Student: The target is the ribosome assembly RNA-binding protein YhbY from Planctomycetota: MDPAQRRTLKTQAHHLKHRMTIGKAGVNDAVIETIRRHFDHVELLKIRMTMDDAAEVDLAGEEIASRVPCEFIARVGHVGIFFRSQQEQPASPVSASDASLDAASGESTVSPL

The starting binder is this nanobody: QVQLVESGGGLVQAGGSLRLSCAASGYDLSNSAVGWFRQAPGKEREGVAAMGGYNGSTLYADSVKGRFTISRDKGKNTVYLQMDSLKPEDTATYYCAAVIPGYGGNSYIQWGQGTQVTVSS

Here is the predicted structure of the unmutated complex.
Amino acid sequence: MDPAQRRTLKTQAHHLKHRMTIGKAGVNDAVIETIRRHFDHVELLKIRMTMDDAAEVDLAGEEIASRVPCEFIARVGHVGIFFRSQQEQPASPVSASDASLDAASGESTVSPL
Amino acid sequence: QVQLVESGGGLVQAGGSLRLSCAASGYDLSNSAVGWFRQAPGKEREGVAAMGGYNGSTLYADSVKGRFTISRDKGKNTVYLQMDSLKPEDTATYYCAAVIPGYGGNSYIQWGQGTQVTVSS
């Protein structure tokens, strides 16, 4: 992620509500699955983490980024800001150009959200 | 048993450099989130640098940005902290830590024993 994109996402995140809270028990499979479900509907997610040590918050944030997967773009206090693009699909034999053939009759209605 | 062993600490003059190493055994850290932390006497432990296991992303404390660099050598199962332009305020015991899978998909943080860094003016 380039620095300009990261800065834009951090500005957007300033206005977000916290979507969830992670307790002192830390990251587990249920937490990861809940985060994945959020990313089915949003690209930008603000998570409060209640660890006492800011270093543990940073490690938890990187663990979340690794397991979801997603980007850990910033931490503000005990709140982590996470991003997953709806466009971050691995390169595959099924290309976007092949998919667009089914919509050749008109404009595709794609929401950027 | 997972063990993390720090080395490379010592006494150094202000403006100098040190490279800390954290050798891991009992678990392959290639895809684990890892980090470096420090604690000075009478102070709370604070995060210095962290690195994501899968994506390799990095975060640094503001006090060390541009001076410290976290890296890893997956072949040696070792994490590094390059510390440049050291200041007396960097004096602390430095610990490495890694996120390790546990029972039921729960993760826990494994800590090393620490290595002392002392920066004299």
């Amino acid at each position: 992620m380039d620095p300009a994109q990261r800065r834009t996402l951090k500005t957007q995140a300033h206005h977000l509500k916290h979507r969830m809270t992670i307790g002192k028990a830390g990251v587990n499979d249920a937490v990861i699955e809940t985060i994945r479900r959020h990313f089915d509907h949003v690209e930008l997610l603000k998570i409060r983490m209640t660890m006492d040590d800011a270093a543990e918050v940073d490690l938890a944030g990187e663990e979340i980024a690794s397991r979801v997967p997603c980007e850990f773009i910033a931490r503000v206090g005990h709140v982590g800001i996470f991003f997953r693009s709806q466009q971050e699909q691995p390169a595959s034999p099924v290309s976007a150009s092949d998919a667009s053939l089914d919509a050749a009759s008109g404009e595709s209605t794609v929401s950027p959200l | 048993q997972v063990q993390l062993v720090e080395s490379g600490g010592g006494l150094v003059q202000a403006g100098g450099s040190l490279r800390l190493s954290c050798a891991a055994s009992g678990y392959d850290l290639s895809n684990s989130a890892v980090g470096w932390f420090r604690q000075a006497p009478g102070k709370e432990r604070e995060g210095v640098a962290a690195m994501g296991g899968y994506n390799g992303s990095t975060l640094y404390a503001d006090s060390v940005k541009g001076r410290f660099t976290i890296s890893r050598d997956k072949g040696k199962n070792t994490v590094y902290l390059q510390m440049d332009s050291l200041k007396p305020e960097d004096t602390a015991t430095y610990y490495c830590a890694a996120v390790i899978p546990g029972y039921g998909g729960n993760s826990y943080i494994q800590w090393g024993q620490g290595t002392q860094v002392t920066v004299s003016s």

Tutor: All structures and binding effects here come from computational prediction, with none measured in a laboratory.

Student: The first trial makes p.Leu59Trp in CDR2 and p.Ile109Leu in CDR3, numbering sequentially along the chain. The starting binder has no reliable pose, so neither old residue has known contacts. Does the variant show enhanced affinity?

Tutor: No, predicted affinity is diminished. There is still no dependable pose to explain why, and the start remains the incumbent, our best design so far.

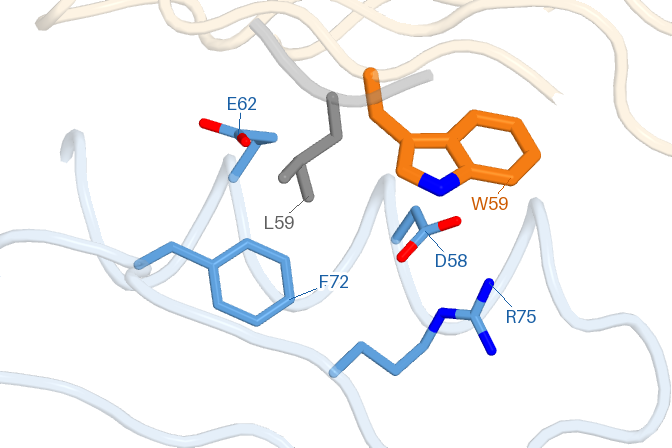
Binder p.Leu59Trp with target Asp58, Glu62, Phe72 and Arg75, showing the old side chain in gray, the new in orange and target residues in blue. Throughout, dashed lines are the polar contacts of just the one model drawn; the text goes by what most predictions agree on, which may be fewer bonds.

Student: With p.Gly104Ser and p.Ile109Asn, both at CDR3 sites without established contacts, does the binder bind more tightly?

Tutor: No, predicted binding is weaker. Both replacements add polarity, but with the placement still uncertain, no contact accounts for the decline.

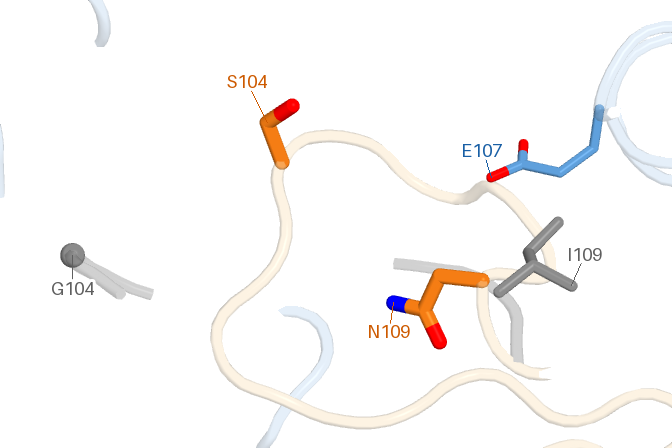
Binder p.Gly104Ser and p.Ile109Asn with target Glu107, the old binder overlaid on the new pose.

Student: Is p.Ser57Asn in CDR2 with p.Asn106Tyr in CDR3 an upgrade? Again, the old residues have no known partners.

Tutor: No, it's predicted to be a sideways move. The binder still doesn't settle anywhere convincingly, so the incumbent stays.

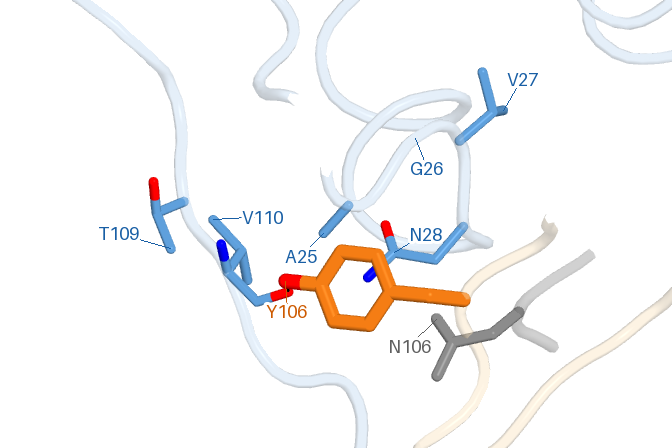
Binder p.Asn106Tyr with target Ala25, Gly26, Val27 and Asn28.

Student: Ala33 in CDR1 and Leu59 likewise lack defined contacts. True or false: p.Ala33Ile with p.Leu59Ile makes a weaker binder.

Tutor: False, it becomes a stronger binder in the prediction, and the new incumbent. A credible pose appears, with Ile33 against the target's helical Glu62 and Glu63, and Ile59 against Glu62. Glutamate has a hydrocarbon stem beneath its charged tip, which probably gives isoleucine a surface to rest on. The replacements arrive together, so neither earns sole credit.

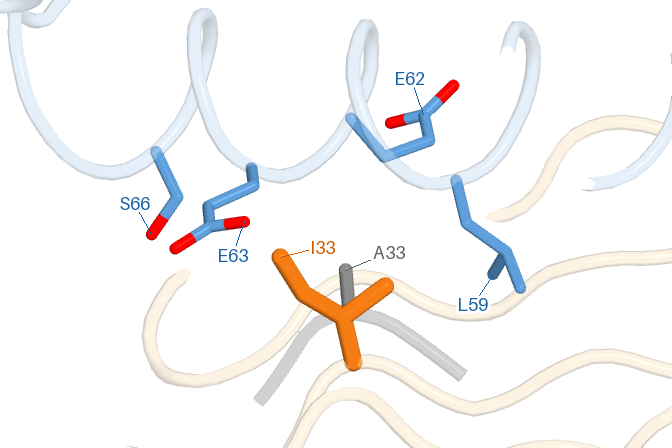
Binder p.Ala33Ile with target Leu59, Glu62, Glu63 and Ser66.

Student: Ile33 now has those glutamates, and Ile109 lies against target Glu56 and Leu59. Tell me whether p.Ile33Met with p.Ile109Trp gains or loses affinity.

Tutor: It loses a great deal of predicted affinity, and the pose becomes unreliable. Methionine is more flexible than isoleucine and tryptophan much bulkier, so either might spoil a close fit.

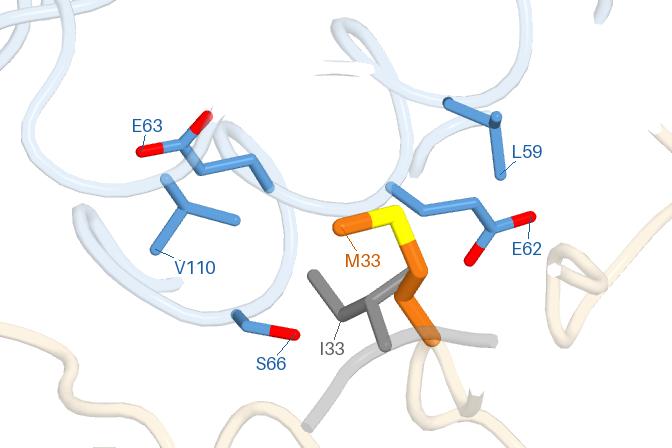
Binder p.Ile33Met with target Leu59, Glu62, Glu63 and Ser66.

Student: Val99 in CDR3 touches target Leu59 and Glu63, while Ile109 touches target Glu56 and Leu59. Briefly: p.Val99Arg with p.Ile109Pro, and binding?

Tutor: They impair predicted binding severely, leaving no trustworthy pose. Arginine could in principle pair with a glutamate, but may be too long and polar beside the target's leucine. Proline could also distort the loop.

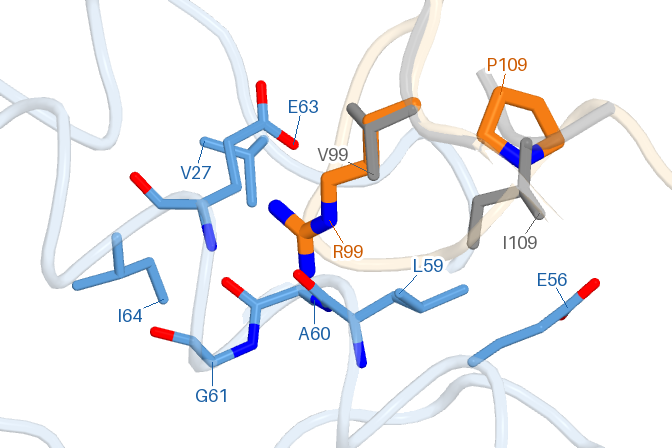
Binder p.Val99Arg and p.Ile109Pro overlaid on the earlier pose, with target Glu56, Leu59 and Glu63.

Student: Take p.Ile109Thr alone, at that same contact with target Glu56 and Leu59. Does it enhance affinity?

Tutor: No, predicted affinity is greatly diminished, and the binder's placement is no longer clear. Threonine branches like isoleucine but is smaller and carries a hydroxyl, which suggests that this site needs enough nonpolar surface to cover the target's leucine.

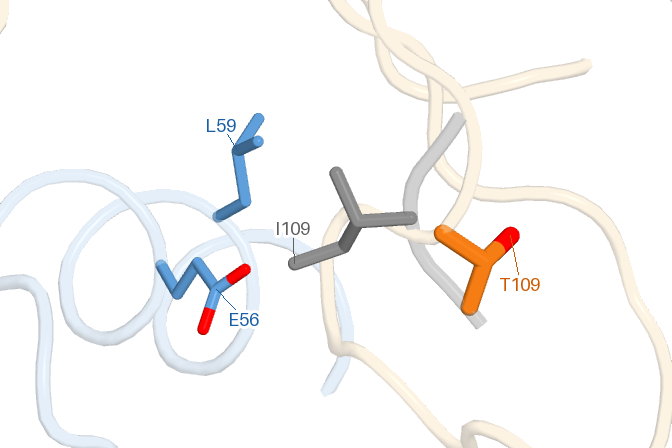
Binder p.Ile109Thr overlaid on the earlier pose, with target Glu56 and Leu59.

Student: In CDR3, Gly105 makes a backbone hydrogen bond to target Arg67, and Ser107 a hydrogen bond to target Glu63. With p.Gly105Ser and p.Ser107Thr, does the binder bind more tightly?

Tutor: No, modelled binding is far weaker, with no secure pose. Glycine allows backbone angles that serine disfavors, and threonine's extra methyl could crowd a hydrogen bond. Either might be responsible.

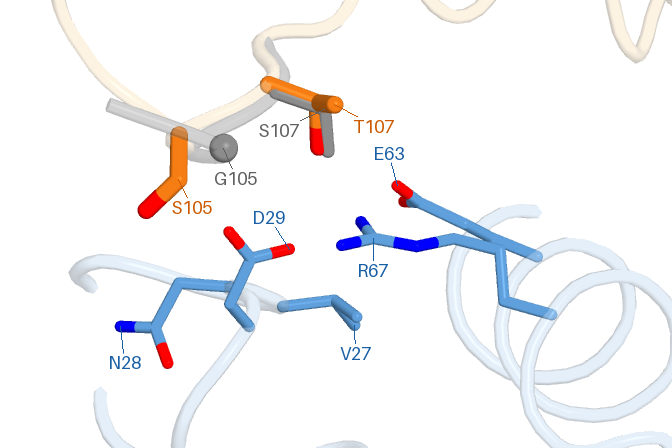
Binder p.Gly105Ser and p.Ser107Thr overlaid on the earlier pose, with target Val27, Asn28, Asp29, Glu63 and Arg67.

Student: Ile33 sits against target Glu62 and Glu63. Is p.Ile33Lys an upgrade?

Tutor: No, it's a steep predicted downgrade, and the pose loses its definition. A positive charge beside two glutamates looks attractive, but this position seems to depend on compact packing against their stems, which a long, flexible lysine supplies poorly.

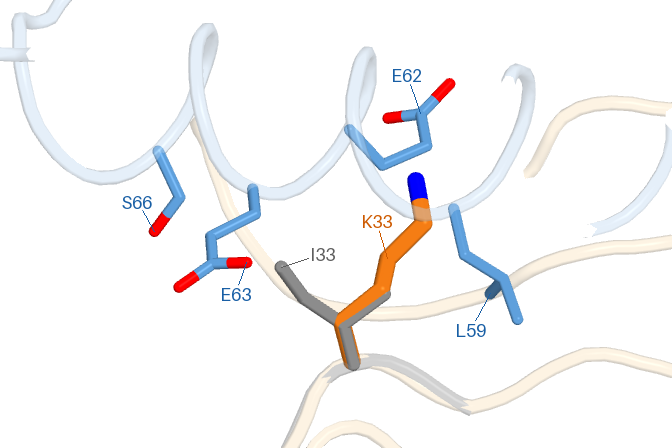
Binder p.Ile33Lys overlaid on the earlier pose, with target Leu59, Glu62, Glu63 and Ser66.

Student: Ile33 contacts target Glu62 and Glu63, and Val99 contacts target Leu59 and Glu63. True or false: p.Ile33Val with p.Val99Ile makes a weaker binder.

Tutor: True, it is predicted to be weaker, and its pose is uncertain. One site loses a carbon and the other gains one, and this pair alone can't tell us which matters.

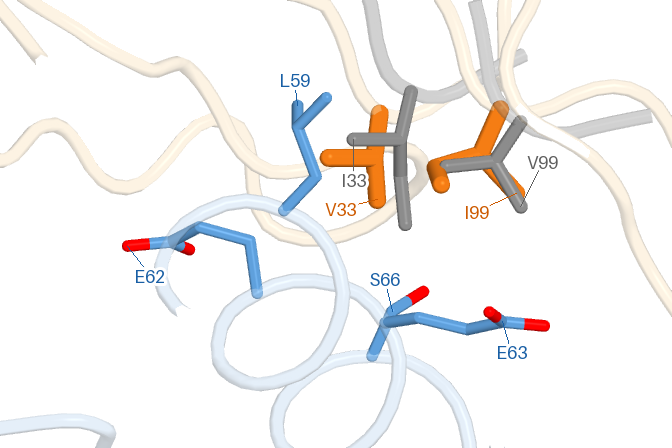
Binder p.Ile33Val and p.Val99Ile with target Leu59, Glu62, Glu63 and Ser66.

Student: Then tell me whether p.Val99Ile by itself, at that contact with target Leu59 and Glu63, gains or loses affinity.

Tutor: It gains predicted affinity and becomes the incumbent. Ile99 keeps both partners, and its extra carbon probably fills the space better. Elsewhere, binder Tyr54 picks up target Ala65 and Pro69, and binder Trp111 picks up target Leu59. This also points to Val33 as the liability in the previous trial.

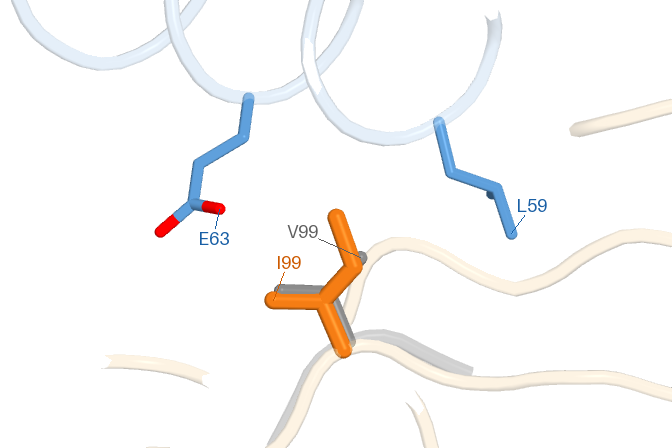
Binder p.Val99Ile with target Leu59 and Glu63.

Student: Gly105 now just grazes target Val27, Asn28, Asp29 and Arg67, while Ile109 still meets target Glu56 and Leu59. Briefly: p.Gly105Ala with p.Ile109Tyr, and binding?

Tutor: They impair it badly in the prediction, and no convincing pose survives. Both add bulk, so crowding is plausible at either site.

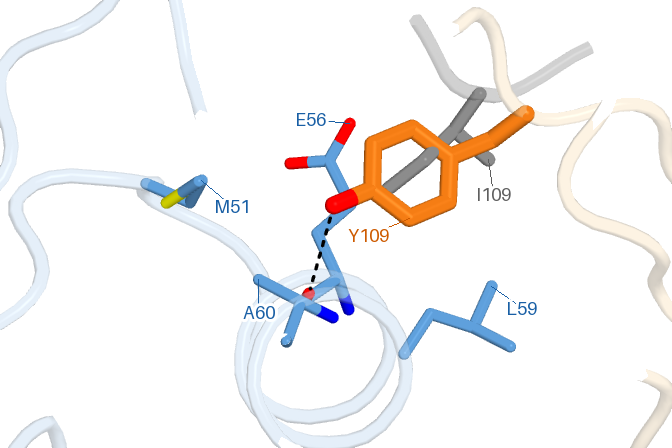
Binder p.Ile109Tyr with target Met51, Glu56, Leu59 and Ala60.

Student: Ser57 has no consistent contact with the target. Does p.Ser57Asn, this time alone, enhance affinity over the incumbent?

Tutor: No, computed affinity is sharply diminished. Asn57 finds no lasting partner either, yet the pose moves. Binder Tyr54 loses target Ala65 and Pro69, and binder Trp111 loses its hydrogen bond to target Glu56. Serine may help shape CDR2. The earlier neutral trial included another replacement and had no settled pose to lose.

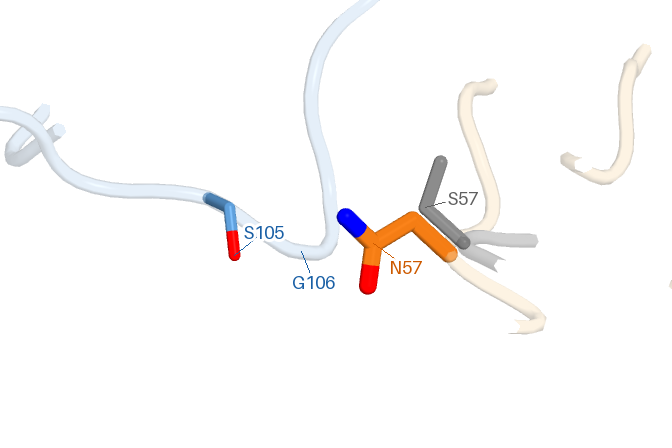
Binder p.Ser57Asn with target Ser105 and Gly106.

Student: Tyr54 in CDR2 rests on target Ala65, Pro69, Cys70 and Glu71, and Gly105 brushes target Val27, Asn28, Asp29 and Arg67. With p.Tyr54Phe and p.Gly105Leu, does the binder bind more tightly?

Tutor: No, predicted binding is much weaker, without a dependable pose. Losing tyrosine's hydroxyl near the glutamate might hurt, as might a large side chain replacing glycine. Every variant altering Gly105 has fared badly, though always with a second replacement.

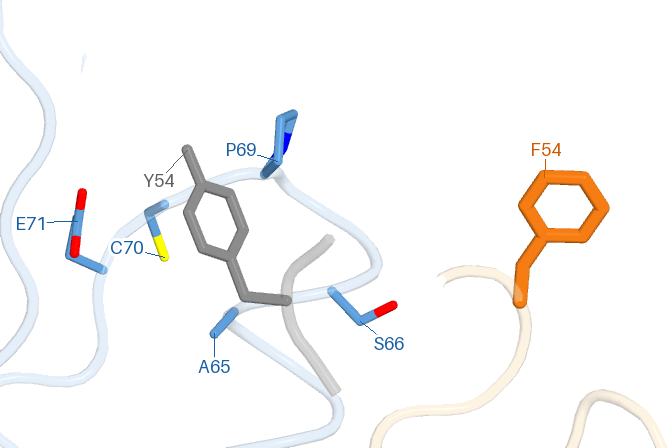
Binder p.Tyr54Phe overlaid on the earlier pose, with target Ala65, Pro69, Cys70 and Glu71.

Student: Tyr54 still has those same partners, while Pro101 in CDR3 has no regular one. Is p.Tyr54Arg with p.Pro101Val an upgrade?

Tutor: Yes, it's a predicted upgrade and the new incumbent. Arg54 lies along target Pro69 and Cys70 and forms a salt bridge with Glu71, while Val101 only skims target Glu63. As the pose adjusts, binder Gly104 gains a backbone-to-backbone hydrogen bond with target Asp29, and binder Asn106 loses its hydrogen bond to target Asn28. The salt bridge is an appealing explanation, but removing proline may also free CDR3 to fit better.

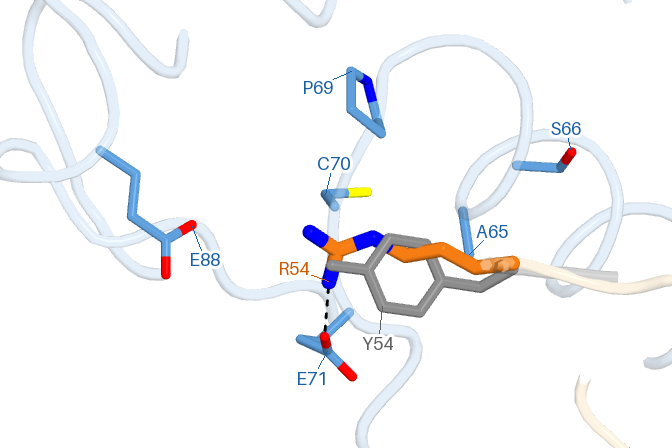
Binder p.Tyr54Arg with target Ala65, Pro69, Cys70 and Glu71.

Student: Arg54 now holds that bridge, and Ile33 remains on target Glu62 and Glu63. True or false: p.Ile33Val with p.Arg54Phe makes a weaker binder.

Tutor: True, it becomes far weaker in the model. Val33 keeps both glutamates, but Phe54 makes only glancing contact with target Ser66. The binder shifts, and its Trp111 loses both packing and hydrogen bonding with target Glu56. The missing salt bridge probably matters, though Val33 was already suspect.

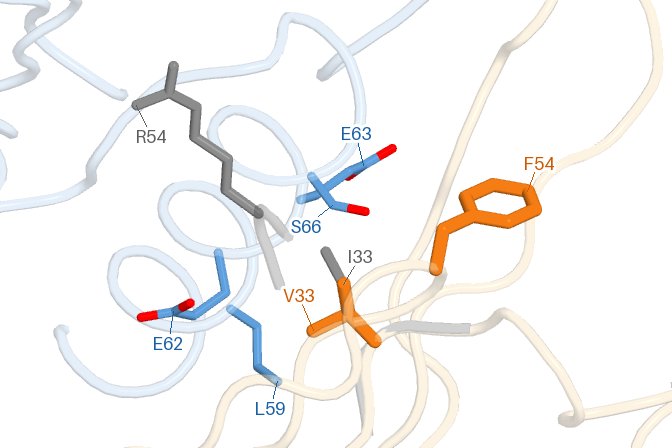
Binder p.Ile33Val and p.Arg54Phe with target Leu59, Glu62, Glu63 and Ser66, the old binder overlaid on the new pose.

Student: Arg54 engages target Pro69, Cys70 and Glu71, and Ile109 engages target Glu56 and Leu59. Tell me whether p.Arg54Met with p.Ile109Thr gains or loses affinity.

Tutor: It loses heavily in predicted affinity, and its placement becomes doubtful. Methionine cannot form the salt bridge, but Thr109 was very damaging alone, so this says little about position 54.

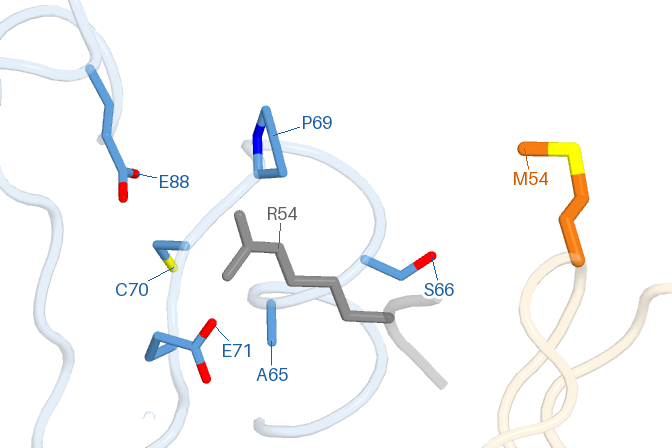
Binder p.Arg54Met overlaid on the earlier pose, with target Pro69, Cys70 and Glu71.

Student: Ser57 still has no stable partner on the target. Briefly: p.Ser57Leu and binding?

Tutor: It greatly impairs predicted binding. Leu57 gains no consistent contact, the pose moves, and binder Arg54 loses both target Cys70 and the bridge to Glu71. As with asparagine, a larger side chain here may disturb how CDR2 presents position 54, though direct contacts don't explain it.

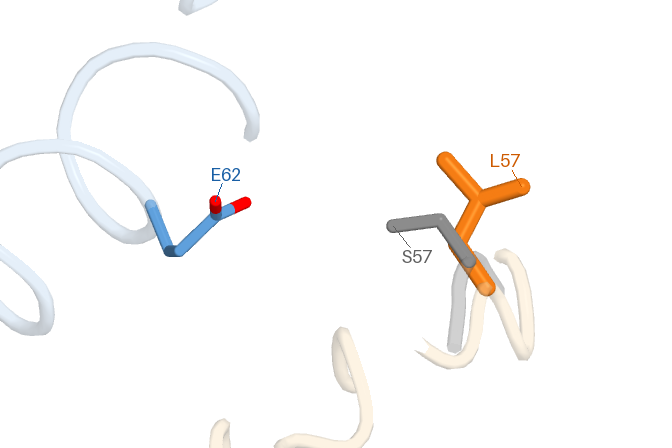
Binder p.Ser57Leu with target Glu62.

Student: Ile109 sits on target Glu56 and Leu59. Does p.Ile109Lys enhance affinity?

Tutor: No, predicted affinity is drastically diminished, with no reliable pose. Any attraction to the glutamate apparently cannot make up for losing isoleucine's fit against the leucine, in keeping with the threonine result.

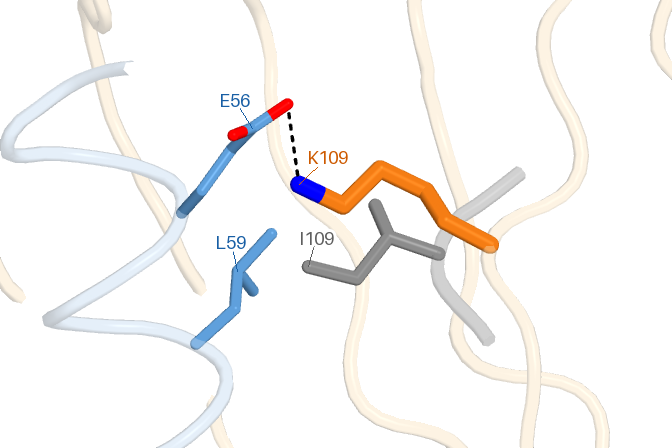
Binder p.Ile109Lys with target Glu56 and Leu59.

Student: Which design is best overall?

Tutor: The one carrying p.Ala33Ile, p.Tyr54Arg, p.Leu59Ile, p.Val99Ile and p.Pro101Val: QVQLVESGGGLVQAGGSLRLSCAASGYDLSNSIVGWFRQAPGKEREGVAAMGGRNGSTIYADSVKGRFTISRDKGKNTVYLQMDSLKPEDTATYYCAAIIVGYGGNSYIQWGQGTQVTVSS

It is predicted to bind far better than the start, although its modelled interface is only moderately certain.

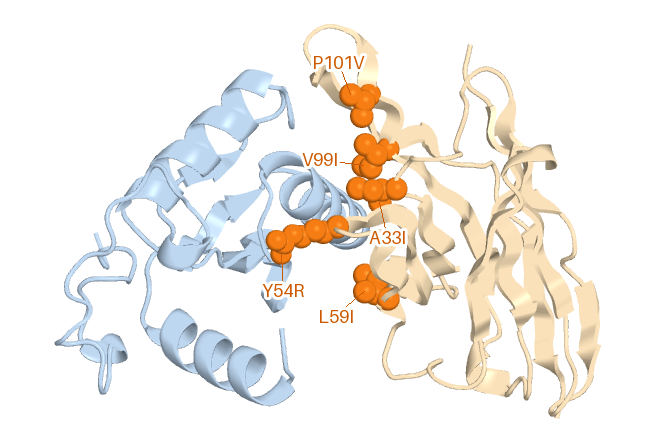
The final complex, with the target in pale blue, the binder in pale orange and side chains that differ from the start as orange spheres.

Student: What does this target want from a binder?

Tutor: The predictions favor compact, branched, nonpolar side chains along the target's acidic helical face. Binder Ile33 and Ile59 meet target Glu62, Ile33 and Ile99 meet Glu63, and Ile99 and Ile109 cover target Leu59, with Ile109 also reaching Glu56. The framework extends this patch, with Phe37 on target Ala55 and Leu59, and Trp111 on target Ala55 and Glu56, hydrogen bonding to the latter.

Around that core, the predictions favor polar contacts. Binder Arg54 pairs with target Glu71, and framework Arg45, never varied, with target Asp53. In CDR3, the backbones of Gly104 and Gly105 hydrogen bond to target Asp29 and Arg67 respectively, and Ser107 to target Val27 and Glu63, so small residues look safest there.

The clearest things to avoid are lysine at binder positions 33 and 109, even with glutamates nearby, shrinking either isoleucine to valine at 33 or threonine at 109, and enlarging Ser57, which appears to support the interface indirectly. Aromatics at 109 and side chains at 105 also look unfavorable, though that evidence comes only from paired replacements.